# An antibody on the helix and loop of a BON domain

Let's begin with the surface our antibody covers. It is a helix studded with arginine and lysine, followed by a loop that offers another lysine and a stretch of exposed backbone. It belongs to a BON domain-containing protein from Paraburkholderia.

Here is the target: MATPDIDSKAADRALRKEVVRALTRTKGLNTTRITVQAKGGIVTLEGSVPEQAEVDLASQAAQSVHGVTSVKNALAIIGLSGSQ

And here is the starting antibody Fv: VH: EVQLQESGPSLVKPSQTLSLTCSVTGDSVSSGSWSWIRKFPGNKLEYMGYIYDKGRTLYHPSLKSRISITRDTSKNQYYLQLNSVTTEDTATYYCARDDDDYWGQGTSVTVSS VL: DIVLTQSPATLSVTPGDSVSLSCRASQSIDIGLHWYQQKSHESPRLLIKYVDELESGIPSRFSGSGSGTDFTLSINSVETEDFGMYFCQQYNGWGDTFGGGTKLEIK

Every structure and every verdict on binding here is computed, not measured. Numbering is sequential along each chain. Antibody residues carry VH or VL, and the others are the target's.

At the outset, VL Asp30, VL Asp52 and VL Glu53 meet the helix's Arg16, Lys17 and Arg21. Tyrosines and aspartates surround the loop's Lys27, and CDR-L3 runs alongside. In each round, a script makes substitutions in the best design so far, which I'll call the baseline.

## CDR-H2 and the Lys27 loop

With VH Y50T, the predicted association of this binder with the target improves. VH Tyr50 rests against Lys27, which the smaller threonine scarcely reaches. VH Asp99 switches its salt bridge from Lys27 to Arg25, and VL Asn92 lets go of Thr31 and Thr32. These contacts don't readily explain the gain, but this is our new baseline.

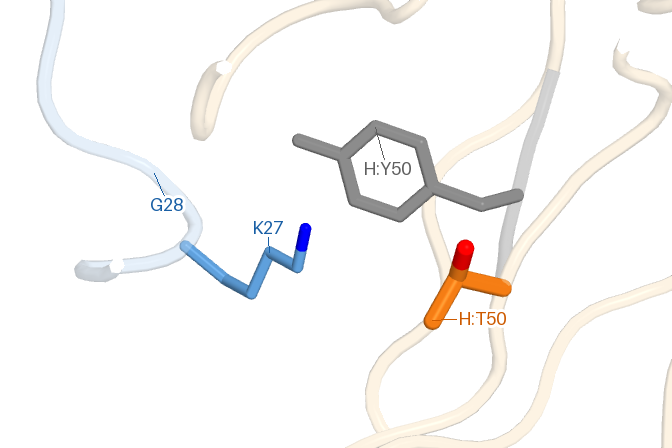
VH Y50T beside Lys27 and Gly28, with the old side chain gray, the new one orange and target residues blue. Only one of the repeated predictions is pictured each time, with dashes for its possible hydrogen bonds; the text goes by what most predictions agree on, which may be fewer bonds.

Now, when it comes to VH L58R, predicted binding gets far worse. The leucine has no lasting contact with the target, and the arginine variant yields no reliable complex to inspect. Perhaps an extra positive charge is hard to accommodate near a basic surface in this particular design. The baseline stays.

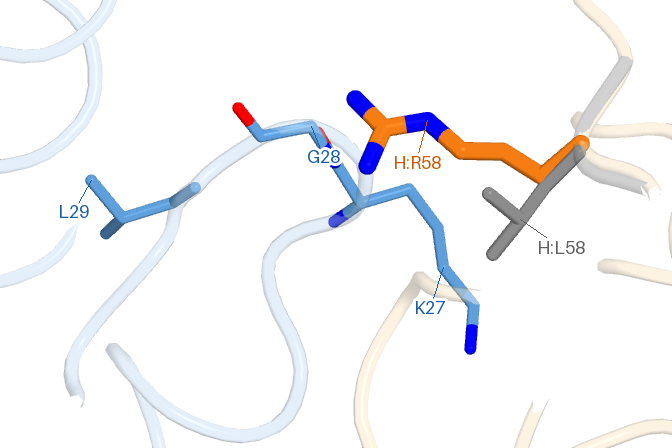
VH L58R laid onto the earlier design's pose, near Lys27, Gly28 and Leu29.

Variant VH T50Y/L58R with VL D96S is predicted to be affinity-enhancing. The restored VH Tyr50 lies against Lys27, and both it and VH Arg58 hydrogen-bond to the Gly28 backbone. The arginine also pairs with Glu51, while VL position 96 has no steady contact before or after.

So the effect of that arginine seems to depend on its company. The tyrosine may help seat the loop, though we can't divide the credit. All three substitutions go forward.

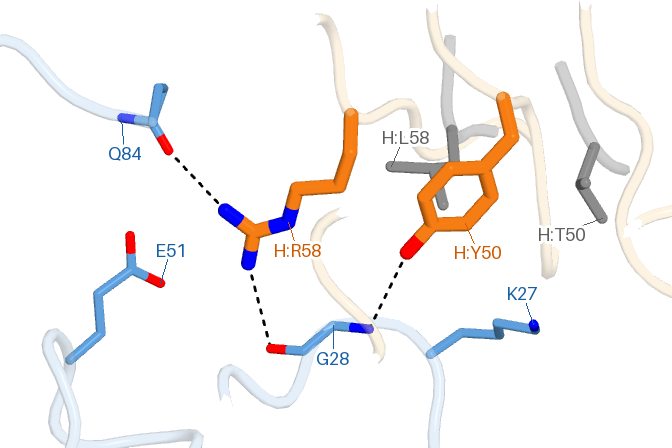
VH T50Y/L58R with Lys27, Gly28, Glu51 and Gln84.

With VH R58N and VL D30S/I31L, the modelled association deteriorates sharply. VH Asn58 gives up the Glu51 salt bridge and the Gly28 hydrogen bond, and VL Ser30 gives up the bridge to Arg16. VL Leu31 covers Lys17 and Val20 as isoleucine does. Losing charge pairs at opposite ends of the site is a plausible cause, and we keep the baseline.

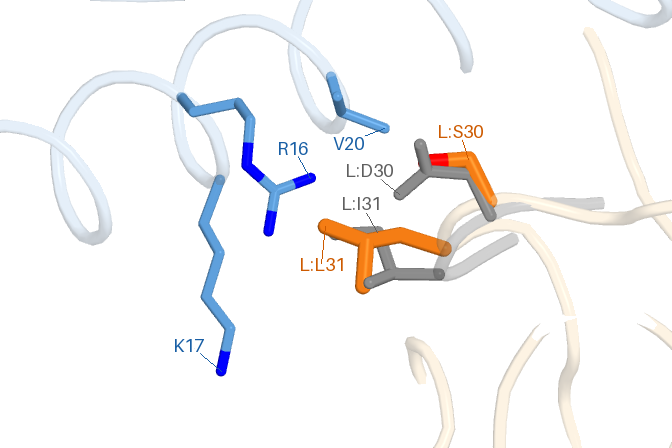
VL D30S/I31L with Arg16, Lys17 and Val20.

When it comes to VH Y50R, computed binding gets much worse. The arginine keeps neither the tyrosine's contact with Lys27 nor its bond to Gly28, and VH Asp98 loses its salt bridge to Lys27 too. A positive side chain is probably a poor neighbour for that lysine. The tyrosine stays.

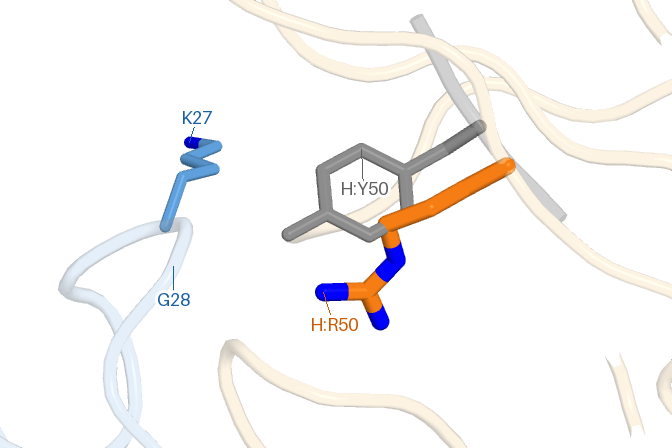
VH Y50R beside Lys27 and Gly28.

## CDR-L3 along the target's backbone

Variant VL N92S is predicted to be affinity-lowering. The asparagine only brushes Thr24 and the stretch from Leu29 to Thr32, whereas serine makes backbone hydrogen bonds with Thr31. But next door, VL Gly93 loses its bond to Leu29 and VL Trp94 its bond to Gly28, and VH Arg58 parts from Glu51. The new attachment may pull CDR-L3 out of register, and it isn't kept.

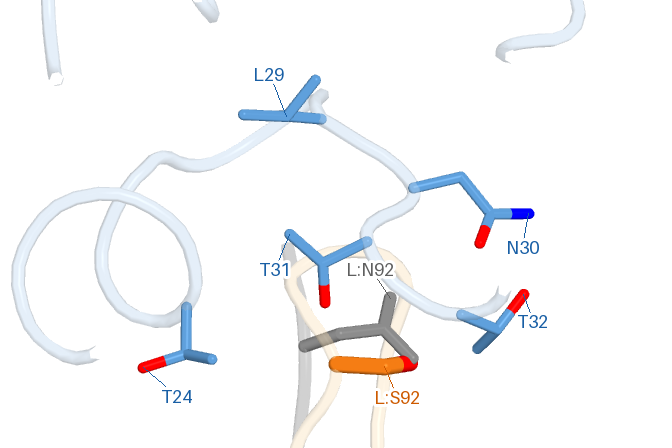
VL N92S with Thr24 and the stretch from Leu29 to Thr32.

With VL Y91L, the predicted association seems to hold. Tyrosine hydrogen-bonds to Lys27; leucine, lacking a hydroxyl, leans on Thr24 instead. VL Asn92 also picks up contacts with Asn30 and Thr31. It looks like an even trade, and the baseline stands.

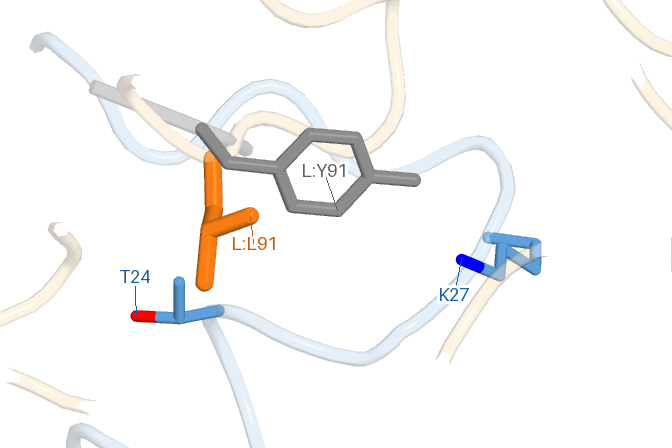
VL Y91L with Thr24 and Lys27.

As for VL I31L/W94Y, modelled binding stays about where it is. VL Leu31 keeps the contacts with Lys17 and Val20. VL Tyr94 covers less ground than tryptophan and lacks its bond to the Gly28 backbone, but still lies along Gly28 to Asn30 and hydrogen-bonds to Glu54. Another aromatic ring with a donor apparently does much of the job, even with the VH Arg58 bridge to Glu51 gone. Neither substitution is adopted here.

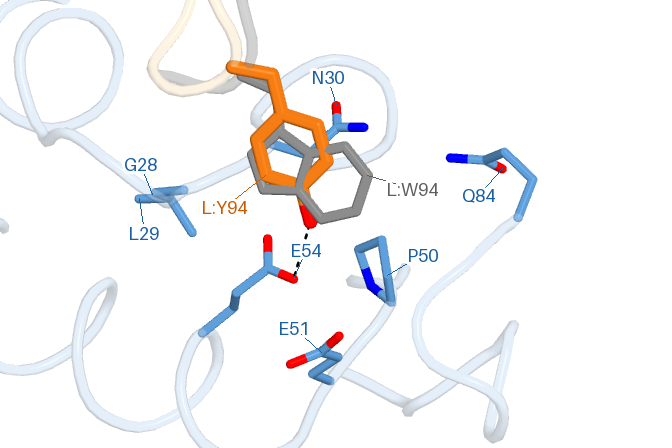
VL W94Y with Gly28, Leu29, Asn30, Pro50, Glu51 and Glu54.

## The helix face and the surroundings of Lys27

Variant VH S33D/Y52H with VL D52T is computed to be affinity-lowering. Both new VH residues sit against Lys27, as their predecessors do. VL Thr52, however, only grazes Lys17, where aspartate makes a salt bridge. That lost pair is the most visible suspect, although this round doesn't isolate it. The baseline is unchanged.

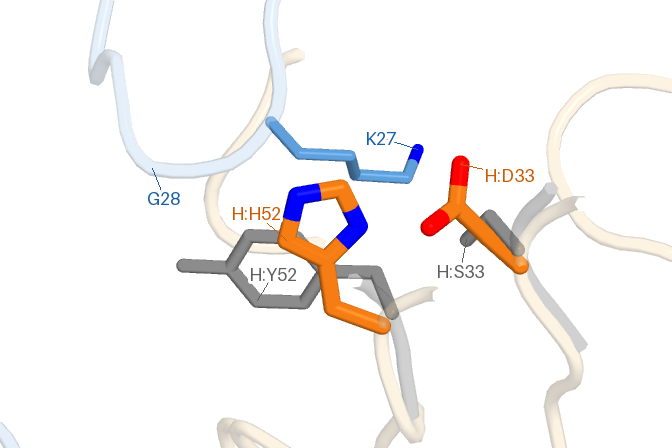
VH S33D/Y52H beside Lys27 and Gly28.

With VL D30N/Y50K/N92L, the predicted association deteriorates badly. No dependable complex emerges, so we reason from the baseline, which we keep. VL Asn30 removes the charge that pairs with Arg16. VL Lys50 puts a positive charge where tyrosine lies on Arg21 and bonds to Thr24, and VL Leu92 brings a greasy side chain to a largely polar loop. Any of these could contribute.

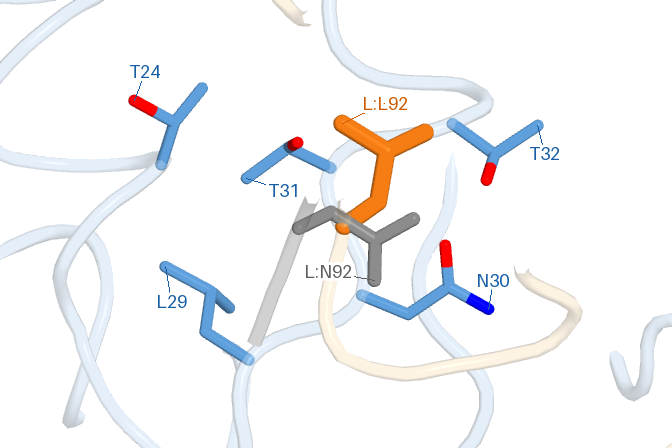
VL N92L with Thr24 and the stretch from Leu29 to Thr32.

Now, when it comes to VL D30I alone, predicted binding gets far worse. The aspartate pairs with Arg16 and touches Val20; with isoleucine, the antibody can't be placed with any certainty. A hydrophobic side chain might suit the valine, but it offers the arginine no countercharge, which suggests that the acid matters here. The aspartate stays.

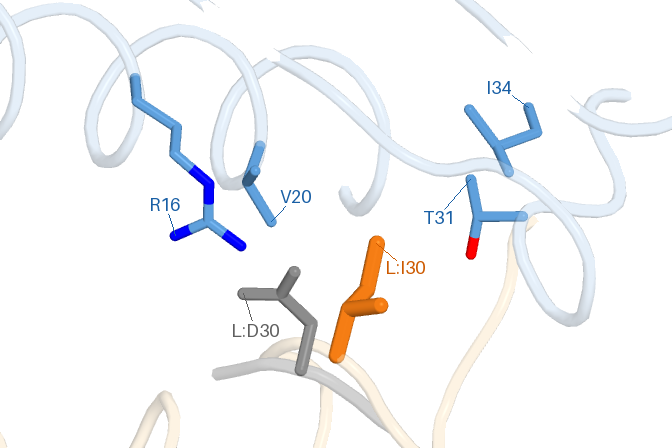
VL D30I with Arg16, Val20, Thr31 and Ile34.

Variant VH Y50N is predicted to be strongly affinity-lowering. The short amide loses tyrosine's hold on Lys27 and Gly28. The salt bridges from VH Asp98 to Lys27 and from VH Arg58 to Glu51 disappear as well.

Remember that threonine does well here alongside VH Leu58. My reading is that the ring becomes important in designs carrying VH Arg58, and the baseline retains it.

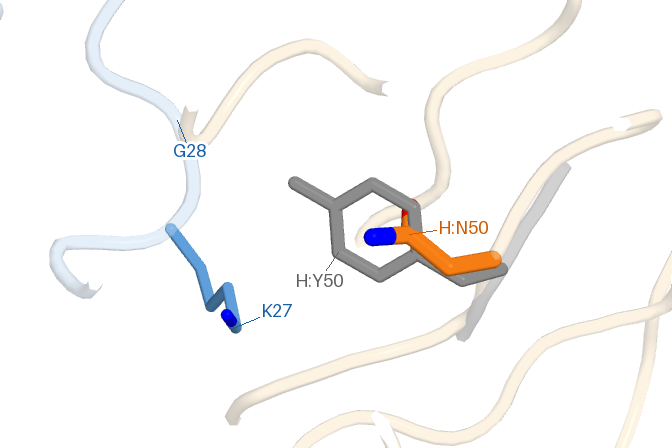
VH Y50N beside Lys27 and Gly28.

With VH Y52T and VL I31L, the modelled association improves. Threonine takes over the tyrosine's contact with Lys27, leucine takes over isoleucine's with Lys17 and Val20, and VL Glu53 loses its bridge to Lys17. Nothing there clearly explains the gain. The new shapes may simply fit better, and both go into the baseline.

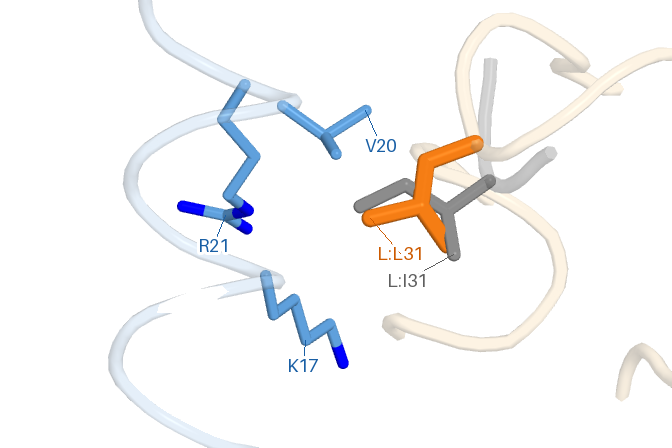
VL I31L with Lys17, Val20 and Arg21.

Turning to VH D98Q with VL L31W/E53W, computed binding gets much worse. These substitutions remove the acids that pair with Lys27 and Arg21, and put bulky rings against the helix, one where leucine fits against Lys17 and Val20. Lost charge and crowding are both plausible, but there is no trustworthy structure to decide between them. None is carried forward.

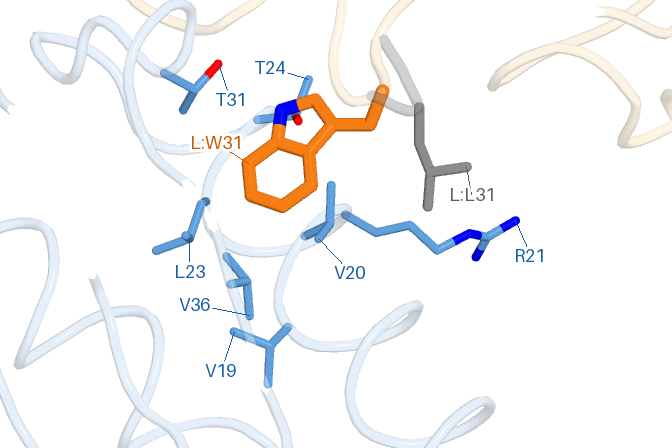
VL L31W laid onto the earlier design's pose, near Val20, Arg21, Leu23 and Thr24.

Variant VH S33A/D53N/D101N is predicted to be roughly affinity-preserving. Alanine touches Lys27 as serine does, so that hydroxyl seems dispensable. Neither aspartate has a regular partner on the target, and neither asparagine finds one. This suggests that an acid's placement counts for more than overall negative charge. We stay with the baseline.

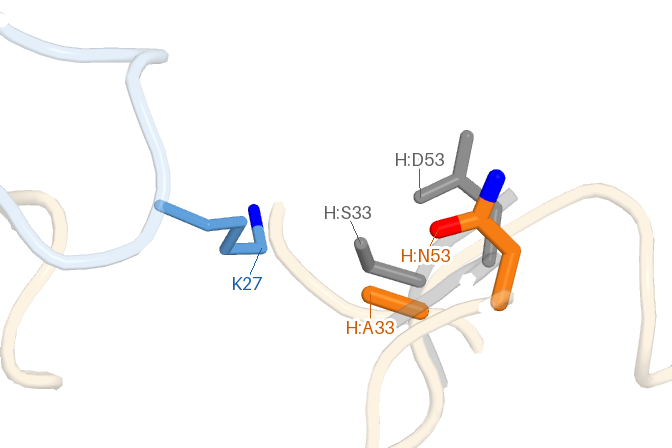
VH S33A/D53N with Lys27.

## The light chain across helix and loop

With VL Y50I/N92Y, the predicted association deteriorates steeply, and the variant is set aside. It has no convincing docked arrangement. We can only infer that isoleucine poorly replaces a flat ring lying on Arg21 and Thr24, or that tyrosine is too large where asparagine skims the target's loop, or both.

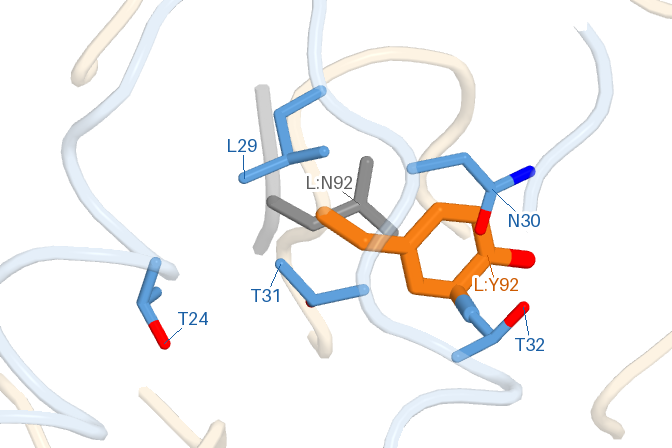
VL N92Y with Thr24 and the stretch from Leu29 to Thr32.

When it comes to VL G93S, modelled binding gets far worse. Glycine bonds backbone to backbone with Gly28 and Leu29. Serine instead bonds to the Thr26 backbone and touches Lys27, while VL Trp94 comes away from Gly28. Glycine probably allows a close approach, or a backbone shape, that even a small side chain disturbs. We keep it.

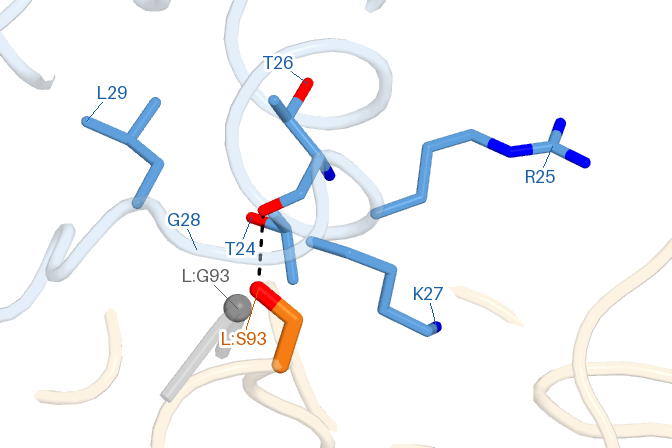
VL G93S with the stretch from Thr24 to Leu29.

Variant VL D30S/E53D is computed to be affinity-lowering. The shorter VL Asp53 still pairs with Arg21, but VL Ser30 loses the Arg16 salt bridge and hardly reaches Val20. A new hydrogen bond from VL Asn92 to Thr32 apparently doesn't compensate. Every variant lacking VL Asp30 fares worse, so that loss is the likelier cause. The baseline stands.

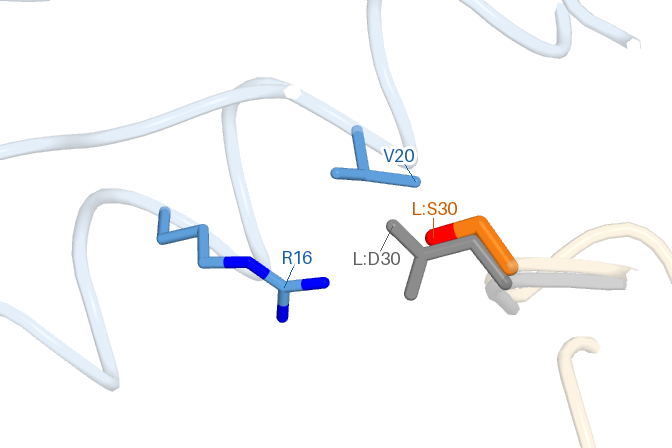
VL D30S with Arg16 and Val20.

## The whole interface

The best design overall carries VH Y52T/L58R and VL I31L/D96S. Its interface is modelled with confidence, and its predicted binding is far better than the starting design's.

Here is its sequence: VH: EVQLQESGPSLVKPSQTLSLTCSVTGDSVSSGSWSWIRKFPGNKLEYMGYITDKGRTRYHPSLKSRISITRDTSKNQYYLQLNSVTTEDTATYYCARDDDDYWGQGTSVTVSS VL: DIVLTQSPATLSVTPGDSVSLSCRASQSIDLGLHWYQQKSHESPRLLIKYVDELESGIPSRFSGSGSGTDFTLSINSVETEDFGMYFCQQYNGWGSTFGGGTKLEIK

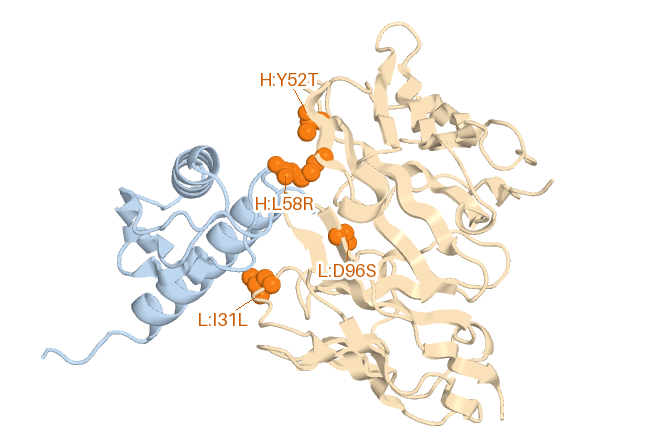
The final complex, with the target pale blue, the binder pale orange and the side chains that differ from the start as orange spheres.

So what does this target want? Along the helix, the predictions favor acids placed opposite its basic residues: VL Asp30 at Arg16 most clearly, then VL Asp52 at Lys17 and VL Glu53 at Arg21. Among them sit a medium-sized aliphatic residue at VL 31, covering Val20, and the ring of VL Tyr50, over Arg21 and Thr24.

Around Lys27, the favored arrangement has VH Asp98 and VH Asp99 supplying charge, with room for small residues at VH 33 and VH 52. VH Tyr50 lies against the lysine and bonds to Gly28. It is preferred when VH Arg58 is present, although that arginine is not among the final model's steady contacts.

Along the loop, the predictions favor asparagine at VL 92, glycine at VL 93 for backbone pairing, and an aromatic at VL 94 that can hydrogen-bond to Glu54. They argue against neutralizing the paired acids, putting a positive charge at VH 50 or giving VL 93 a side chain. More tentatively, because those substitutions come only in groups, they also discourage bulky rings at VL 31, VL 53 and VL 92.